User: A lone phenylalanine is the only aromatic residue in a mostly helical, largely nonpolar site on the isopropylmalate dehydrogenase-like domain-containing protein from Sedimentibacter hydroxybenzoicus.

The target sequence is: MGIANPLASFAAVEMMLRIGLNLHEEAAAIDRAINKVLHDGYRTGDIFMPGNTKVTTKEMGELTVERITK

The starting minibinder, 91 residues long, is: DEEDEEKEIKKFIGLAGKILKKKLKSRLKKKEGEDDEEYDEIEEKIESQVDKFAGRAYSIIAKNRDNPKEMLIELAEVALDFTVSIEALFQ

Folding the sequences together gives this model.
């Protein structure tokens, strides 16, 4: 698990929403956004594979936030 | 009853913060050329950033209790800001 990977921070938010506040739909929106970013082929350099689009940690986080609001 | 809910929310946020501090500090490596004071300063900055994140998260939750969609959006933005700030400390 890389510290530079923004998904750990989003997982912490998900835990707060789902477990702490019982806001399951909102927590699921984070899960969906993360999976969509990965499905669209974006990866940070530590998990980059041929065929993926390499992004920085900041870019990965921005892509995730975009998909939460959609 | 609202007072009990606030206590539970603070408890969960505090626990998440403690877990984050442990994970981040355990992954911290002394950079080439750093002395012990520089290393300790980075560790203190990690703790400060985690405390800032926890405080902002609590404020967002308290402010948006009746608006979970806005709460989600604001928490996600704070998580991104926190990630960027933390990444800077590990470079």
């Amino acid at each position: 698990m890389g510290i530079a990977n923004p998904l750990a921070s989003f997982a912490a938010v998900e835990m707060m929403l789902r477990i702490g506040l019982n806001l399951h739909e909102e927590a699921a929106a984070i899960d969906r956004a993360i999976n969509k970013v990965l499905h669209d082929g974006y990866r940070t350099g530590d998990i980059f594979m041929p065929g993926n689009t390499k992004v920085t940690t900041k870019e990965m986080g921005e892509l995730t936030v975009e998909r939460i609001t959609k | 009853d609202e007072e009990d809910e606030e206590k539970e929310i603070k408890k969960f946020i505090g626990l998440a913060g403690k877990i984050l501090k442990k994970k981040l500090k355990s992954r911290l490596k002394k950079k080439e050329g750093e002395d012990d004071e520089e290393y300790d300063e980075i560790e203190e900055k990690i703790e400060s950033q985690v405390d800032k994140f926890a405080g902002r998260a609590y404020s967002i939750i308290a402010k948006n209790r009746d608006n979970p969609k806005e709460m989600l959006i604001e928490l996600a933005e704070v998580a991104l800001d926190f990630t960027v700030s933390i990444e800077a400390l590990f470079q």

What kind of evidence is there on changes to this binder?

Advisor: All structures and outcomes here come from prediction, with nothing measured. Each variant is compared with the parent, the best design up to that point.

User: What does I61V/M71I/A79M do?

Advisor: It is predicted to impair binding. The changes reshape nonpolar side chains in the binder's second and third helices, but neither this variant nor the start docks reliably, so the comparison is uncertain and contacts cannot explain it. The start remains the parent.

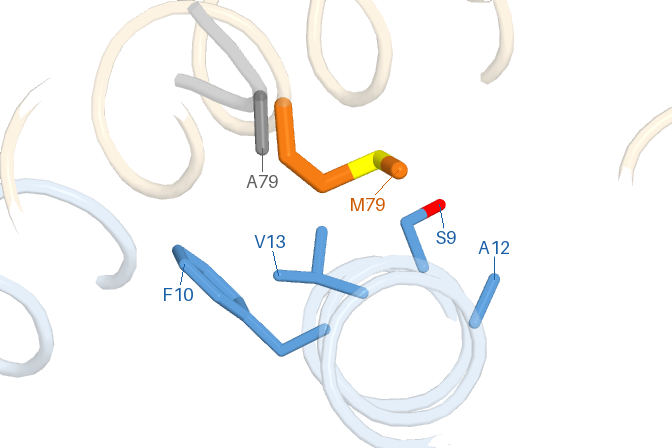
A79M near target S9, F10, A12 and V13, with the old side chain gray, the new one orange and target residues blue. In every panel, a dashed line is a polar contact in that particular model; the text follows the consensus of the predictions, so the two can differ.

User: What about R65L/E87D?

Advisor: Predicted affinity is higher, and this becomes the parent. The binder now settles into a defined position, with D87 in its third helix against target A4 and T57. L65, in a loop, makes no lasting contact. The shorter acid may suit that spot, though the two changes are not separated.

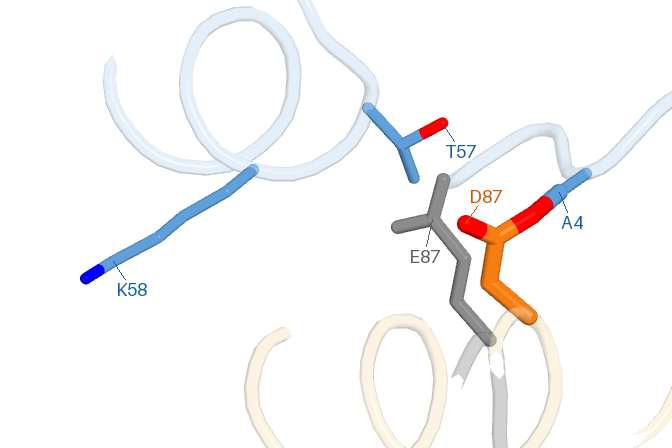
E87D with target A4, T57 and K58.

User: And A79L?

Advisor: The modelled interface deteriorates sharply. Binder A79, in the third helix, lies against target S9 and the phenylalanine, F10. With leucine there is no dependable placement, which suggests the helix sits too close to accept a larger side chain.

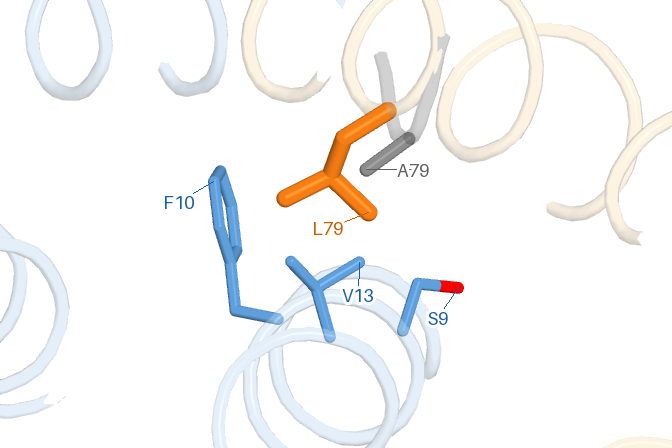
A79L with target S9, F10 and V13.

User: How does T83A fare?

Advisor: It is predicted to bind more tightly and is carried forward. One turn along from A79, binder T83 touches target P6 and hydrogen-bonds to S9. Alanine gives up that bond but keeps the P6 contact, while binder K23 gains target A8. A close fit seems to be worth more here than the hydroxyl.

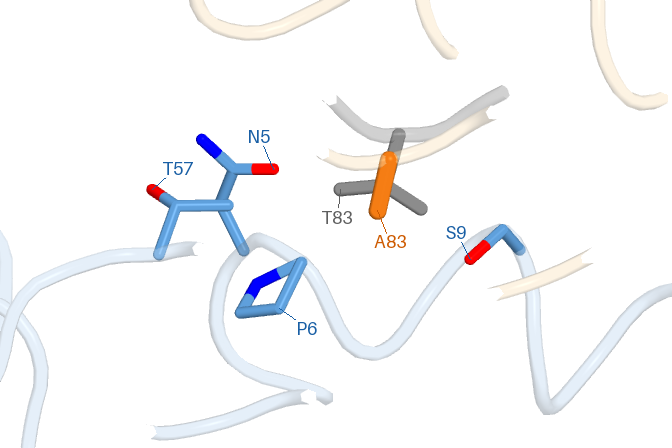
T83A with target N5, P6, S9 and T57.

User: What happens with I61W/L75F/L80V?

Advisor: The modelled interaction gets much weaker. In the parent, binder I61 meets target L21, L75 meets V13 and L17, and L80 covers G61, E62 and V65. The variant has no reliable docking. The new aromatic rings may crowd the interface, but no single change can be blamed.

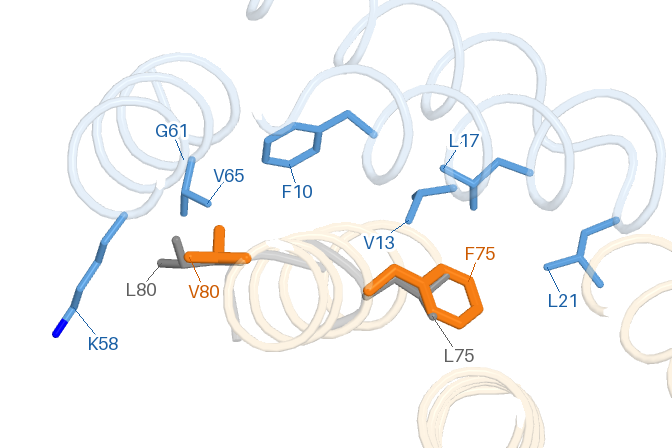
L80V and L75F with target F10, V13, L17, L21, K58, G61 and V65.

User: And I9T/I19V/I61L?

Advisor: Predicted affinity is far lower. Binder I9 and I61, from the first and second helices, both rest on target L21, and binder I19 on M15. The binding mode becomes uncertain, perhaps because the changes together trim, reshape and add polarity to this hydrophobic cover.

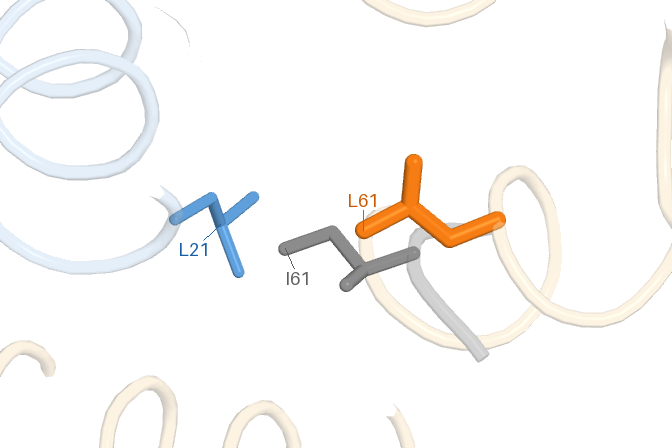
I61L with target L21.

User: What does A79G do?

Advisor: It is predicted to impair binding severely, and the binder loses its defined position. Glycine removes the methyl group that meets target S9 and F10, and it also favors helices less. Since leucine fares badly too, the position appears to need a side chain that is small but present.

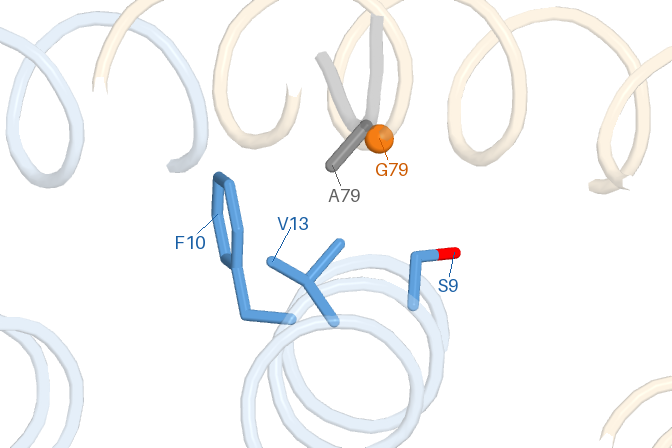
A79G with target S9, F10 and V13.

User: How about K23L/A57L?

Advisor: This variant is predicted to bind far more weakly. Binder K23 in the first helix touches target A8, and A57 in the second touches M16, but with the leucines no clear arrangement emerges. Crowding against M16 is plausible, although losing the lysine could also matter.

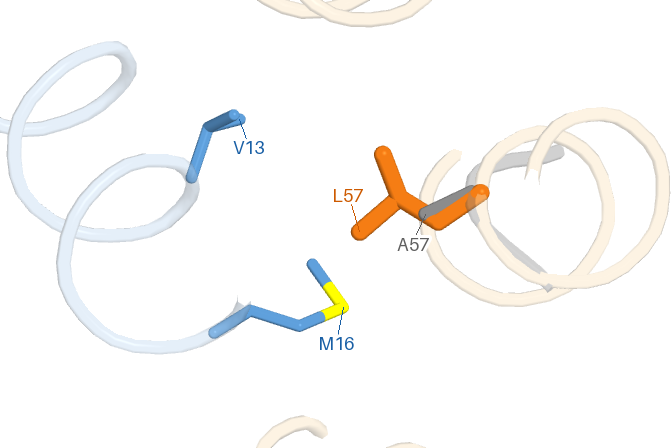
A57L with target V13 and M16.

User: And L80A?

Advisor: Predicted affinity is essentially unchanged, so the parent stays. Binder L80 spans target G61, E62 and V65, whereas alanine reaches only G61. Elsewhere, binder I13 gains target M16 and K23 loses A8. The leucine's extra reach appears dispensable.

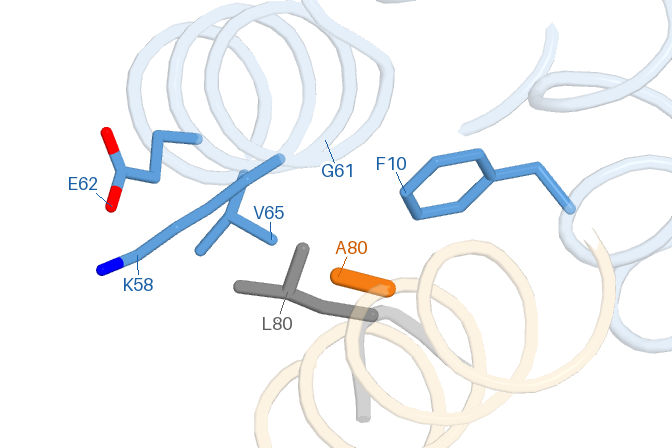
L80A with target F10, K58, G61, E62 and V65.

User: What comes of A79Y?

Advisor: The modelled interface deteriorates greatly. Alanine's fit against target S9 and F10 gives way to no trustworthy placement at all. Aromatic rings can stack, but there is probably no room for tyrosine to do so here.

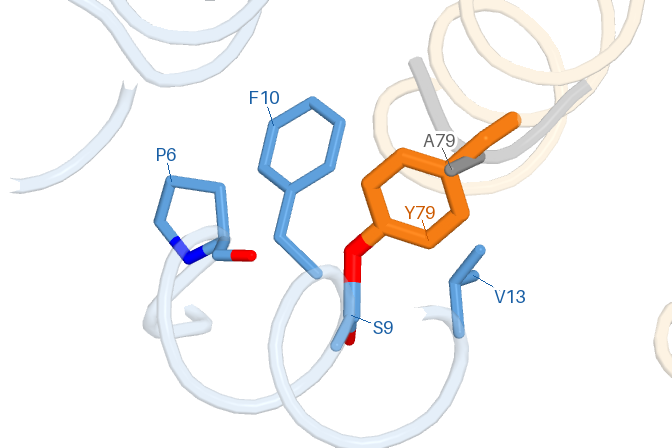
A79Y with target P6, S9, F10 and V13.

User: What about D87Y?

Advisor: The modelled interaction becomes far weaker. Binder D87 sits against target T57 and hydrogen-bonds to it, while the tyrosine variant has no settled position. Either the lost carboxylate or the added bulk could be responsible.

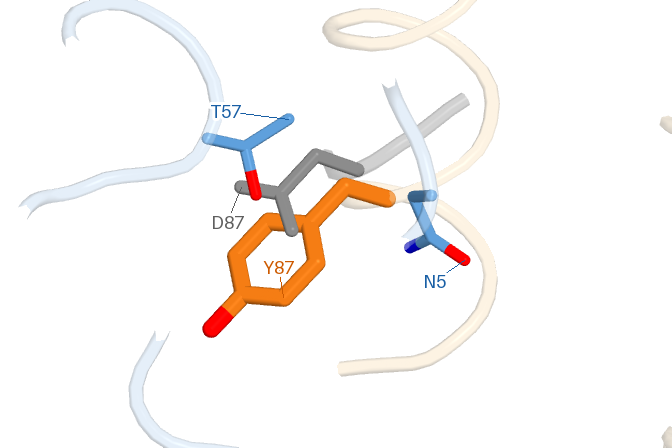
D87Y with target N5 and T57.

User: How does R27E/E77K/F90Y turn out?

Advisor: It is predicted to improve binding and becomes the parent. Binder R27 only grazes target N5, whereas E27 rests against I3. In the third helix, positions 77 and 90 start without stable contacts, but K77 brushes target V65 and Y90 also reaches I3. Binder F53 gains target A12, and L80 gains K58. Better coverage of the target's N-terminal loop may help, though the credit belongs to the set.

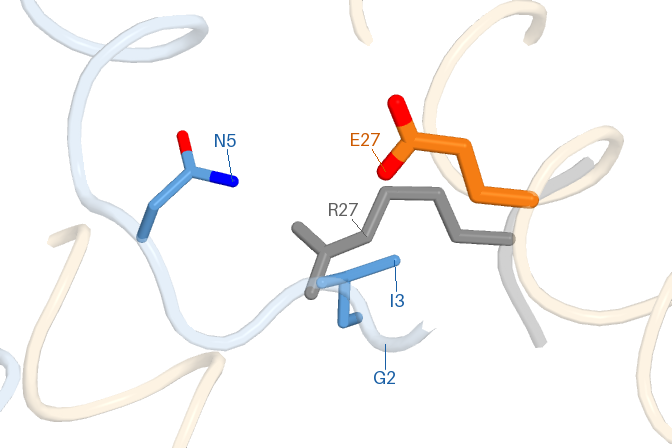
R27E with target G2, I3 and N5.

User: And F82T/D87A?

Advisor: Predicted binding holds about level, and the parent is kept. Binder F82 lies against target S9, which threonine scarcely reaches. A87 still touches T57 but loses the aspartate's hydrogen bond and its A4 contact, and binder K23 loses target A8. That bond thus seems nonessential, at least alongside F82T.

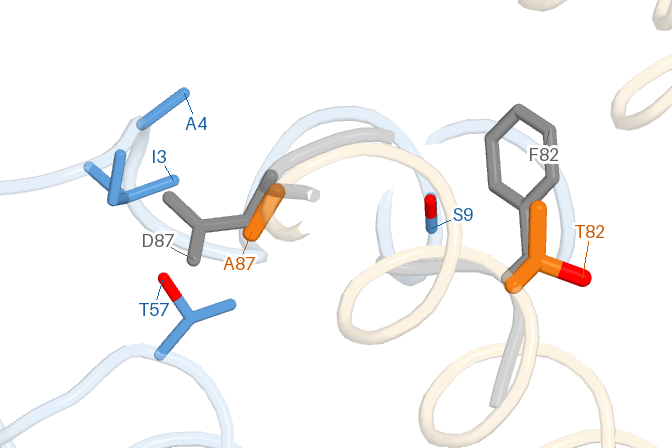
D87A and F82T with target I3, A4, S9 and T57.

User: What does M71Y/L75W do?

Advisor: Predicted affinity drops steeply. Early in the third helix, binder M71 nestles against target L21 and L23, and L75 against V13 and L17. With the rings in place, docking is unreliable. This aliphatic patch may suit flexible chains better than broad aromatics, though neither change is seen alone.

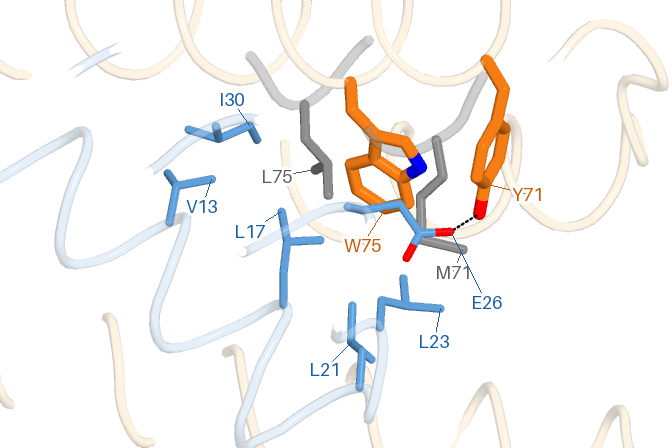
L75W and M71Y with target V13, L17, L21, L23, E26 and I30.

User: How about F12L?

Advisor: The modelled interaction is about as strong as before, so the change is not adopted. Binder F12, in the first helix, covers target M15, M16, I19 and G20. Leucine keeps only I19 and G20, suggesting that the ring's contacts with the methionines add little overall.

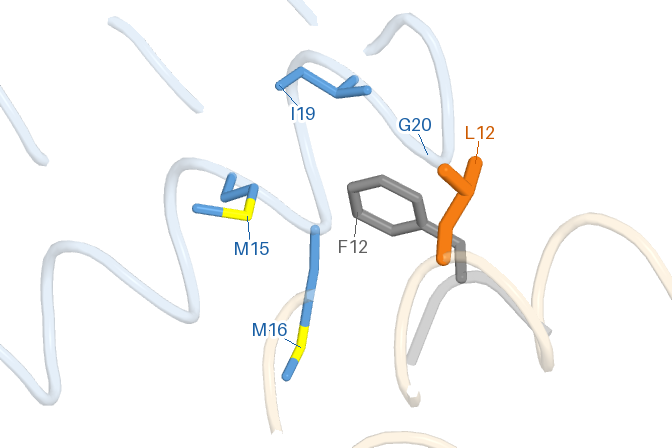
F12L with target M15, M16, I19 and G20.

User: And D87F?

Advisor: It is predicted to bind much more weakly. Phenylalanine still touches target A4 and T57 but cannot make the aspartate's hydrogen bond to T57. Alanine lacks that bond too and is tolerated alongside F82T, so bulk is the likelier problem for both aromatics tried here.

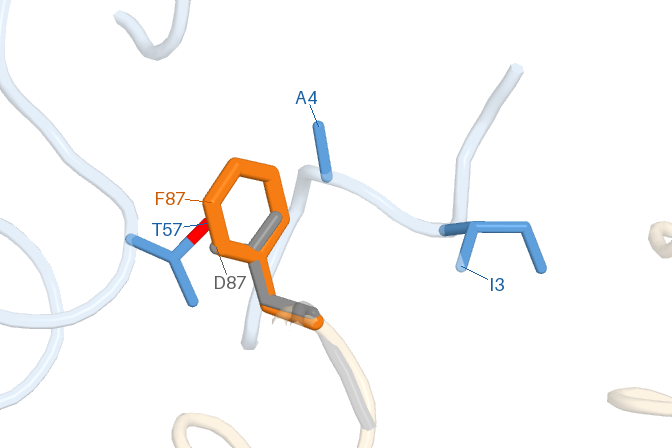
D87F with target I3, A4 and T57.

User: What happens with F12M/I13M/I19L?

Advisor: The modelled interface deteriorates. Of the phenylalanine's partners, binder M12 retains only target G20. M13 meets target M16 more fully than isoleucine does, L19 keeps M15, and binder D87 loses target A4. Losing the contact with target I19 may contribute, but the changes cannot be disentangled.

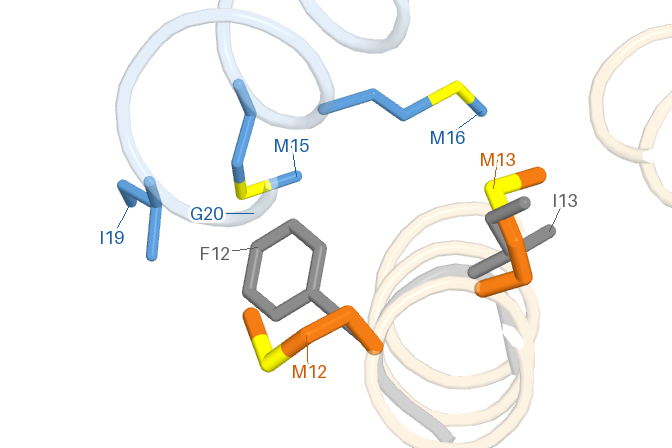
F12M and I13M with target M15, M16, I19 and G20.

User: What about F12I?

Advisor: Predicted affinity is higher, and the change is kept. Binder I12 rests on target I19 and G20 and gives up the ring's contacts with M15 and M16. Meanwhile, binder L15 gains target M15, and Y90 gains A4. Leucine has the same direct partners without the benefit, so those contacts alone do not explain it. Isoleucine's branching may let its neighbors settle better.

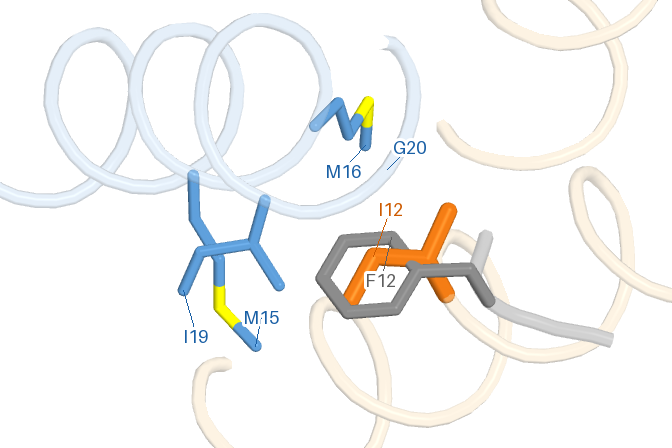
F12I with target M15, M16, I19 and G20.

User: Which design is best overall?

Advisor: The one carrying F12I/R27E/R65L/E77K/T83A/E87D/F90Y. It is predicted to bind far more tightly than the start, with a well-defined modelled interface.

Its sequence is: DEEDEEKEIKKIIGLAGKILKKKLKSELKKKEGEDDEEYDEIEEKIESQVDKFAGRAYSIIAKNLDNPKEMLIELAKVALDFAVSIDALYQ

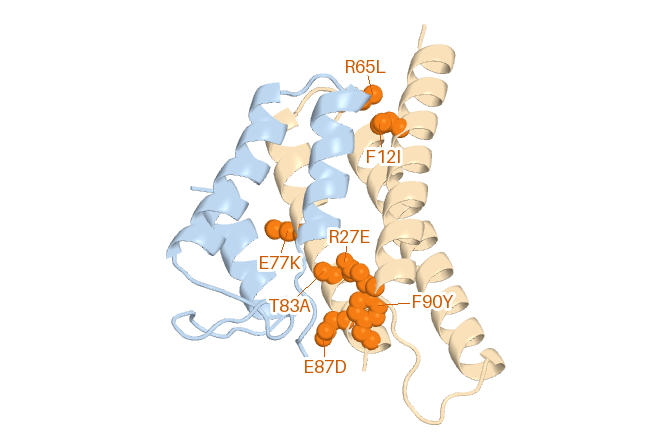
The whole final complex, with the target pale blue, the binder pale orange and side chains that differ from the start as orange spheres.

User: What does this target want from a binder?

Advisor: The predictions favor a closely seated helix with small residues facing target P6, S9 and F10. Alanine is preferred to threonine at binder position 83, and to glycine, leucine or tyrosine at 79.

Around that center, they favor aliphatic cover: binder M71 and L75 over target V13, L17, L21 and L23, binder I9 and I61 on L21, and binder I19 and A57 on M15 and M16 respectively. Those preferences rest on combined changes, whereas isoleucine at 12, facing target I19 and G20, has direct support. Position 80 tolerates alanine as well as leucine.

At binder position 87, a compact residue suits the model. In the final design, aspartate hydrogen-bonds to target T57 and the backbone of G2, I3 and A4, with binder Y90 also against A4. The predictions argue against aromatics at 87, against either enlarging or removing the side chain at 79 and, less certainly, against added bulk at 57, 61, 71 and 75.